Side-chain replacements in a minibinder for an HPt domain-containing protein

The target was the HPt domain-containing protein from Hydrogenimonas.

Target sequence: MGIRNRLERQFDYDIVDEFLDHFDVMTEVMEPTIISLEKEDVREEKINELFRIFHNIKSASSFLKLDRLHLLSELAEETMERLRENPDAVSEELIDWLLLVSDQFRSWYAEISGDGELEDINPKILLVPQIG

Starting binder sequence: GVARAIVERKGLSLDDVKDAHRPIAEFLEANHPDVAEEQAARVERLEDEGADDDEFRDHLVGTIDRSIDLAESSGSQQFKDAAEKAKGVLESR

The predicted pose of the binder on its target:
Amino acid sequence: MGIRNRLERQFDYDIVDEFLDHFDVMTEVMEPTIISLEKEDVREEKINELFRIFHNIKSASSFLKLDRLHLLSELAEETMERLRENPDAVSEELIDWLLLVSDQFRSWYAEISGDGELEDINPKILLVPQIG
Amino acid sequence: GVARAIVERKGLSLDDVKDAHRPIAEFLEANHPDVAEEQAARVERLEDEGADDDEFRDHLVGTIDRSIDLAESSGSQQFKDAAEKAKGVLESR
Repeated sequence: MGIRNRLERQFDYDIVDEFLDHFDVMTEVMEPTIISLEKEDVREEKINELFRIFHNIKSASSFLKLDRLHLLSELAEETMERLRENPDAVSEELIDWLLLVSDQFRSWYAEISGDGELEDINPKILLVPQIG
Repeated sequence: GVARAIVERKGLSLDDVKDAHRPIAEFLEANHPDVAEEQAARVERLEDEGADDDEFRDHLVGTIDRSIDLAESSGSQQFKDAAEKAKGVLESR
């Protein structure tokens, strides 16, 4: 019995399905949005888009009590908030870090969707780049 | 986070924070040597850039706080133990 089955026992099947559909879309758009941060003309727009994505994941994961997703989304949301205040801090190191975050969420989506178990957060995520 | 709150309340020095970070560094060296190597490289870059003690302390406090948070969610008892030792060092100073 994996994590999807446990969620379905605790929450309505429709709630779990809606979450997974939403999470799938958010993780699919995350990587191209992160890569777009390299482009100065859309950078602020993409920072705001990423902030909203991470905020949505944080809210959903809080409701479903998915602590690992909540922790990472909160860290990522806070990072976007700091970047919003200093968009020129966008760097290759920051983009690489955000891509690690995106990969982690993608792996978790696959694990939940396939009724597996959540892997631990990639410890490289501990190394948040400096902003400002 | 928990580490930053303790450090600020007690006015802990860089040396105190380095001591608290040691159990986390040892865990990373033993279990995630690529992460440990990158952390060491980041410290070297800070030194080359002329970072002062406050900047180093802030960097390590952030690392300790993130480690405590991740350890609570981790399936690794070794990581949980390292994070608890780090908190214990900070509280003991």

Every structure and every change in binding described here was predicted by computation, and none was measured.

1. The starting design served as the first template, meaning the best design so far. The replacement H32L changed a binder loop residue that rested against the target's P123. It was predicted to destabilize the complex, and no reliable bound arrangement emerged. Leucine might seem a natural partner for proline, but this loop position may prefer a polar side chain.

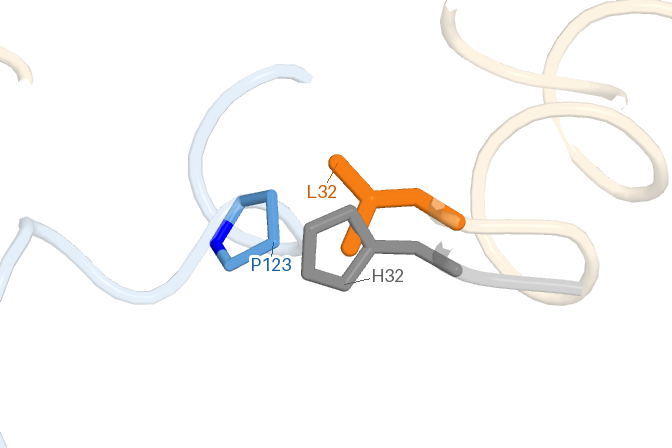
H32L beside the target's P123, with the old side chain in gray, the new one in orange and the target residue in blue. Only one of the repeated predictions is pictured each time, with dashes for its possible hydrogen bonds; some don't hold up in repeat predictions, and the text doesn't count them.

2. In the binder's third helix, E38 lay against the target's L127, and this round tried E38F. By the model, the variant was less likely to bind. Its contacts were uncertain, but a rigid aromatic ring may have fitted poorly here, even beside a leucine.

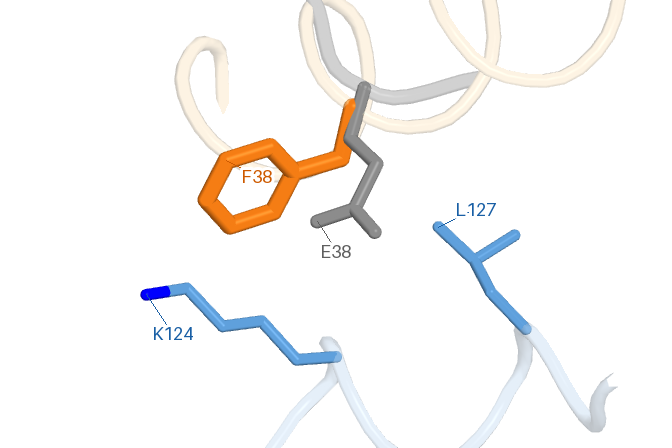
E38F with the target's K124 and L127.

3. S74N altered a binder loop serine that was hydrogen bonded to the target's D120. The modelled interface deteriorated sharply, and the binder could not be placed with confidence. Asparagine can also form hydrogen bonds, so its greater size or different geometry may have been the difficulty in this template.

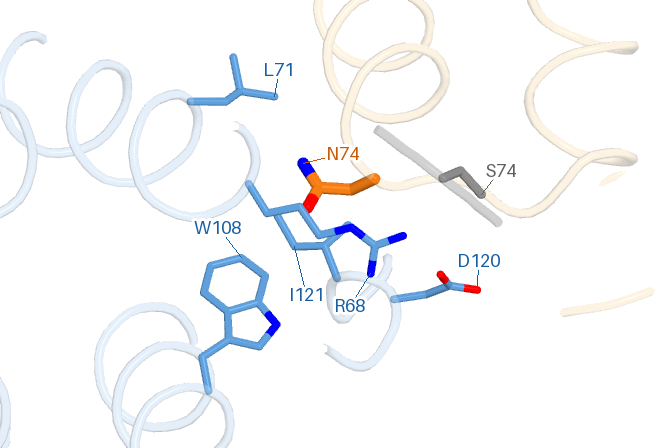
S74N among the target's R68, L71, W108, D120 and I121.

4. R66I replaced an arginine in the binder's fourth helix that touched the target's L75, L126 and V128 and hydrogen bonded to the L126 backbone. Predicted binding hardly changed, and the template was kept. Isoleucine held the same nonpolar contacts without the hydrogen bond. Elsewhere, binder D34 lost its salt bridge to target K124, and binder L70 lost touch with target L126. Hydrocarbon packing may therefore have been much of the arginine's contribution.

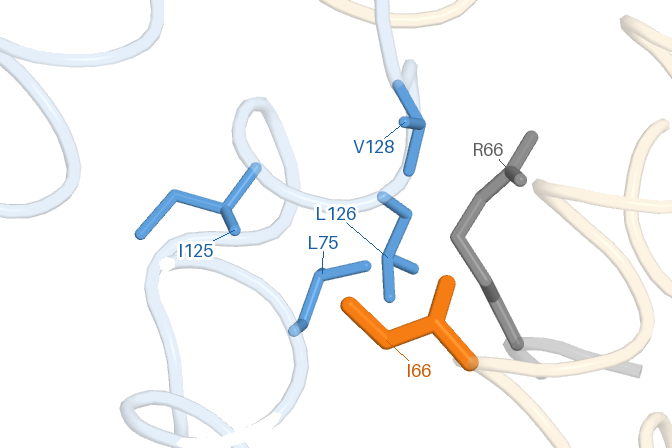
R66I with the target's L75, I125, L126 and V128.

5. S74K exchanged the binder serine bonded to the target's D120 for a positively charged residue. The model made this variant far less likely to bind and gave it no dependable position. A salt bridge was conceivable, but lysine was perhaps too long for a loop lying so close to the target.

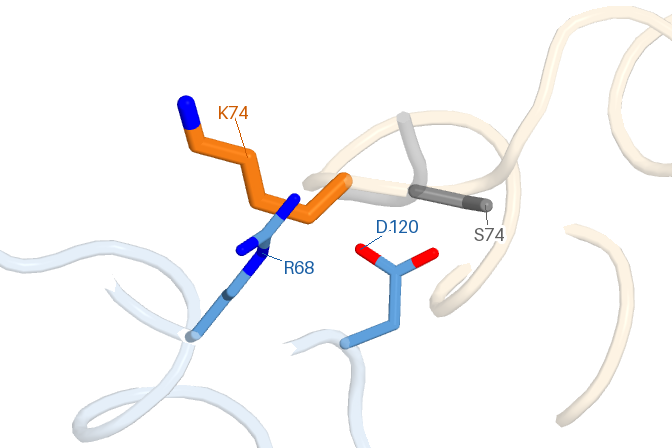
S74K laid onto the template's pose, with the target's R68 and D120.

6. R45, in the binder's third helix, formed a salt bridge with the target's E93 before the replacement R45Y. The complex was predicted to be about as stable as before, so the template stayed. Tyrosine found no consistent partner on the target, which suggested that this salt bridge had contributed little.

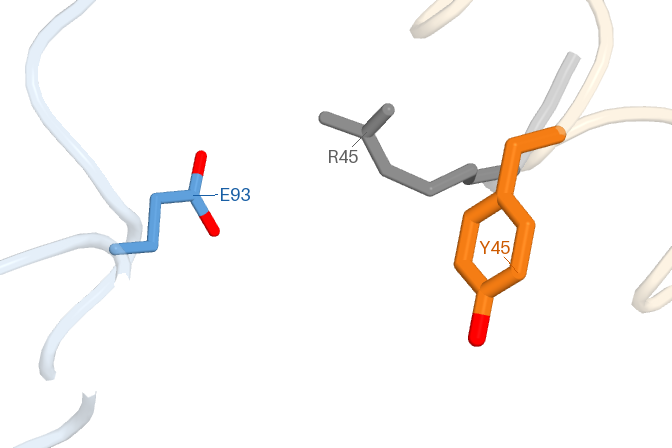
R45Y and the target's E93.

7. D69F put an aromatic ring in the binder's fourth helix, where aspartate had leaned on the target's L71. The modelled interface deteriorated. With no trustworthy bound structure, contacts could not explain why, although a nonpolar neighbor evidently did not guarantee that phenylalanine would suit the position.

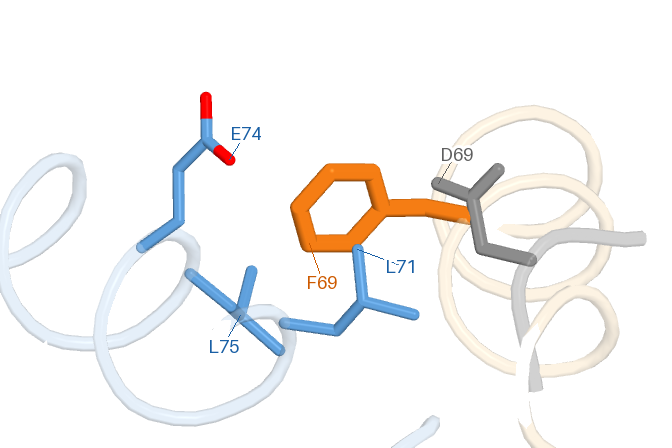
D69F near the target's L71, E74 and L75.

8. R42P changed an arginine in the binder's third helix that formed a salt bridge with the target's E93, lay against L127 and hydrogen bonded to the backbones of L127 and V128. The replacement was predicted to destabilize the complex severely, leaving the binding geometry unresolved. Proline can supply none of those polar interactions and tends to break helices, and either effect could have been responsible.

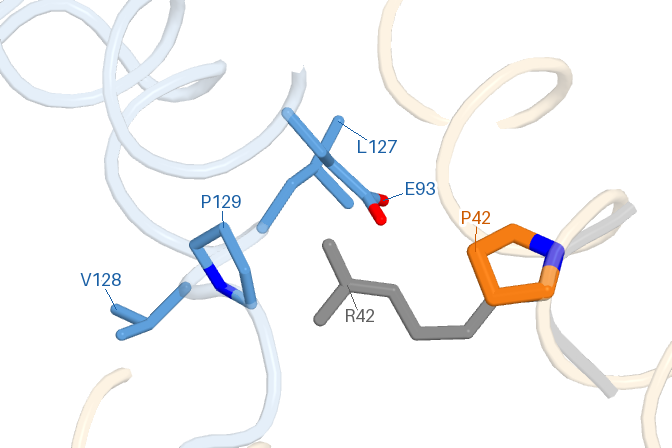
R42P with the target's E93, L127, V128 and P129.

9. At the end of the binder's fourth helix, S73 made a backbone hydrogen bond to the target's R68. With S73V the modelled interface improved greatly, and this variant became the template. Valine kept that bond and settled against target D67 and R68, so the gain probably came from added packing. Binder L28 also reached target L126, while binder R66 drew away from target L75 and L126, and binder S74 lost its bond to target D120.

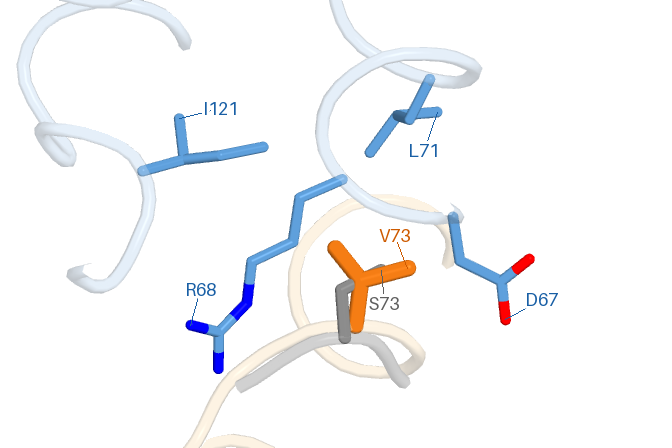
S73V among the target's D67, R68, L71 and I121.

10. L70F enlarged a residue of the binder's fourth helix that sat against the target's L71, I121 and L126. It was predicted to stabilize the complex and was carried forward with S73V. The ring retained those partners and added L75 and I125, apparently filling this hydrophobic patch more completely. Binder D34, Q39 and R66 gained packing against target K124, L127 and L75, respectively, while binder L28 left target L126.

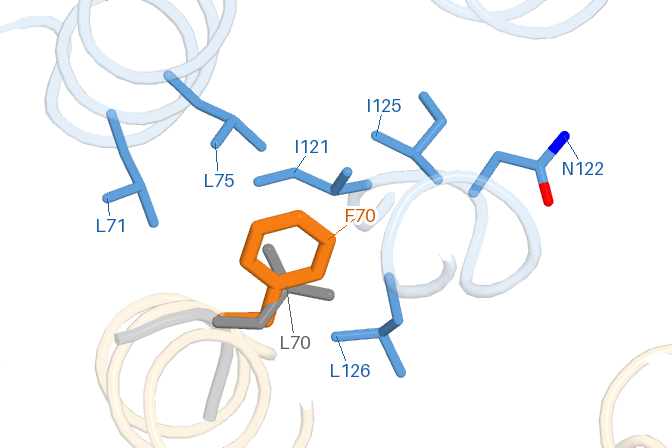
L70F with the target's L71, L75, I121, N122, I125 and L126.

11. R66N shortened the binder arginine that, in this template, contacted the target's L75, L126 and V128 and bonded to the L126 backbone. Binding became less likely, by the model, and the replacement was dropped. Asparagine preserved both interactions with L126 but missed L75 and V128. Among other shifts, binder F70 traded target I125 for L72. Taken with R66I, this suggested that nonpolar reach mattered more here than the hydrogen bond.

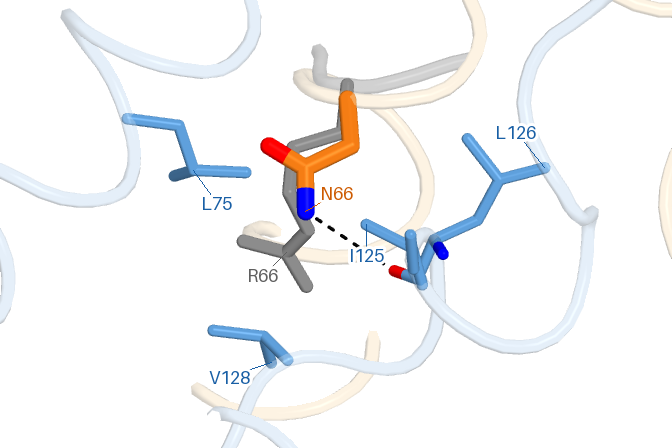
R66N beside the target's L75, I125, L126 and V128.

12. T63, in the binder's fourth helix, only grazed the target's L127. The replacement T63F made the design more likely to bind, by the model, and joined the template. Yet phenylalanine merely brushed target L126 and L127, and binder D34, Q39 and R66 lost packing against target K124, L127 and L126, respectively. The contacts did not explain the gain.

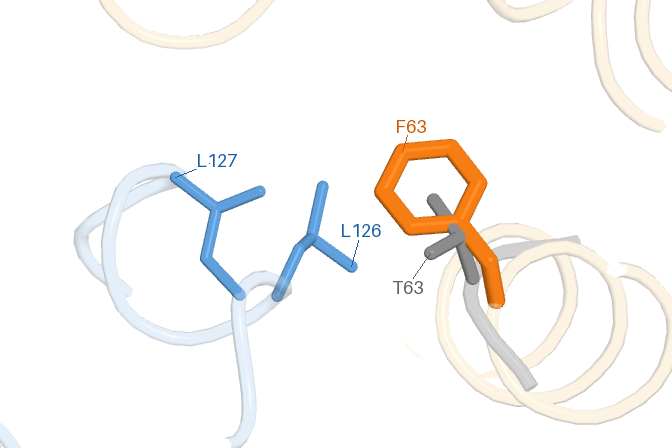
T63F with the target's L126 and L127.

13. H32D placed an acid in the binder loop where histidine touched the target's P123. The modelled interface was neither better nor worse, and the template stood. Aspartate still met P123, and binder L28 regained target L126, while binder D34 lost its salt bridge to target K124. The contrast with H32L fitted a preference for polarity, though the templates differed.

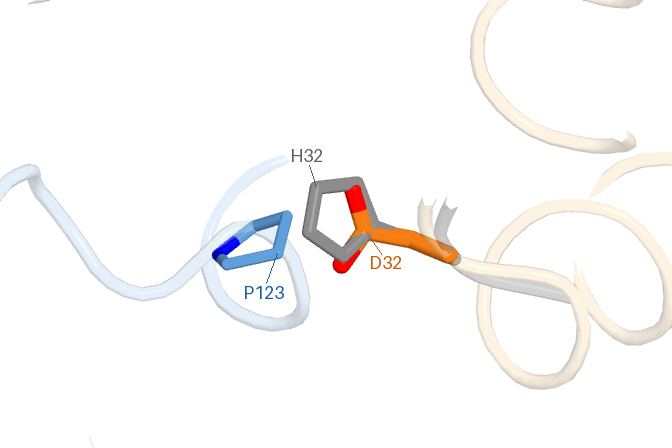
H32D next to the target's P123.

14. G75D added a side chain to a binder loop glycine whose backbone hydrogen bonded to the target's D120. Predicted stability stayed about level, so glycine was retained. Aspartate kept the backbone bond and formed a salt bridge with target R68, but it also sat near the negative charge of D120. Attraction and repulsion may have cancelled.

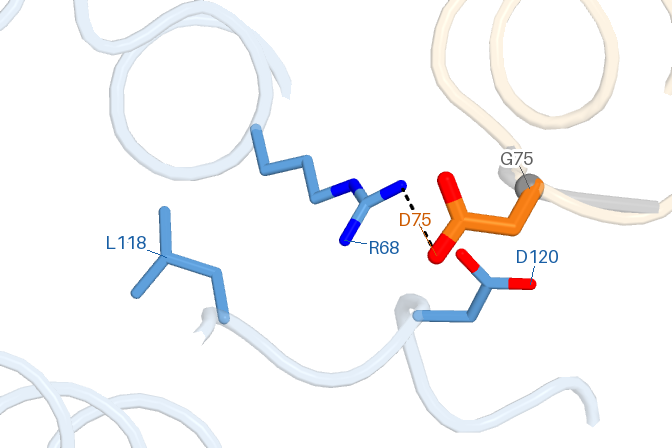
G75D with the target's R68 and D120.

15. E38M replaced the binder glutamate that rested on the target's L127, close to the similarly charged E93. By the model, binding was about as likely as before, and the template did not change. Methionine maintained the L127 contact without the charge conflict, and binder Q39 and F63 also packed against L127. The acid thus seemed dispensable, hinting that shape had been the trouble with E38F.

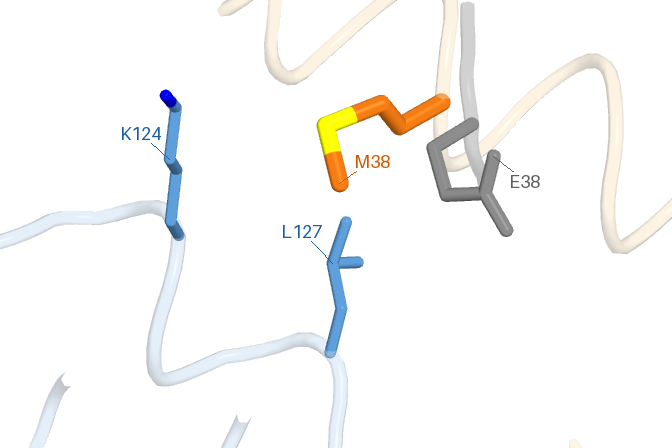
E38M near the target's K124 and L127.

16. S74N was tried on the updated template, where the binder's serine was again hydrogen bonded to the target's D120. This time predicted binding was essentially unchanged, and serine stayed. Asparagine lay against target D120 and I121 and bonded to the I121 backbone, while binder V73 also reached I121. Firmer packing nearby may have absorbed a change that was very costly in round 3, although no single replacement could be credited with that tolerance.

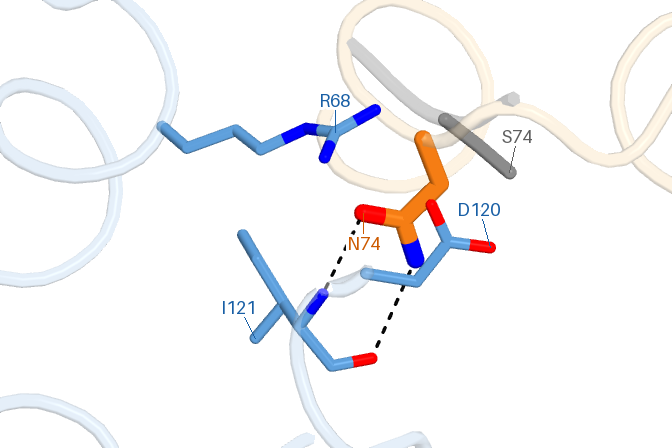
S74N with the target's R68, D120 and I121.

The best design overall combined S73V, L70F and T63F. Its interface was modelled with confidence, and it was predicted to be far more likely to bind than the starting design.

Final binder sequence: GVARAIVERKGLSLDDVKDAHRPIAEFLEANHPDVAEEQAARVERLEDEGADDDEFRDHLVGFIDRSIDFAEVSGSQQFKDAAEKAKGVLESR

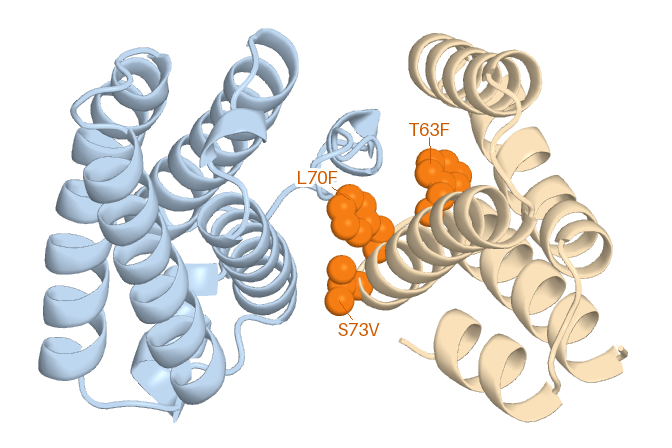
The whole final complex, with the target in pale blue, the binder in pale orange and side chains that differ from the start as orange spheres.

Against this target, the predictions favored nonpolar packing from the binder's fourth helix. That meant an aromatic ring at position 70 for the target's L71, L75, I121, I125 and L126, a compact valine at 73 against target D67, R68 and L71, and enough hydrocarbon at 66 to reach target L75 and V128. They also favored phenylalanine at 63, for unclear reasons.

Around that core, the predictions favored keeping binder R42 to engage the target's E93 and the backbone of L127 and V128, along with a polar residue at binder position 32 and a small polar one at 74, beside target D120. Removing the salt bridge at binder position 45 or adding one at 75 made little predicted difference. The binder replacements to avoid, on the templates where they were tried, were proline at 42, lysine at 74, asparagine at 66, leucine at 32 and phenylalanine at 38 or 69. Asparagine at 74 was tolerated only in the improved template.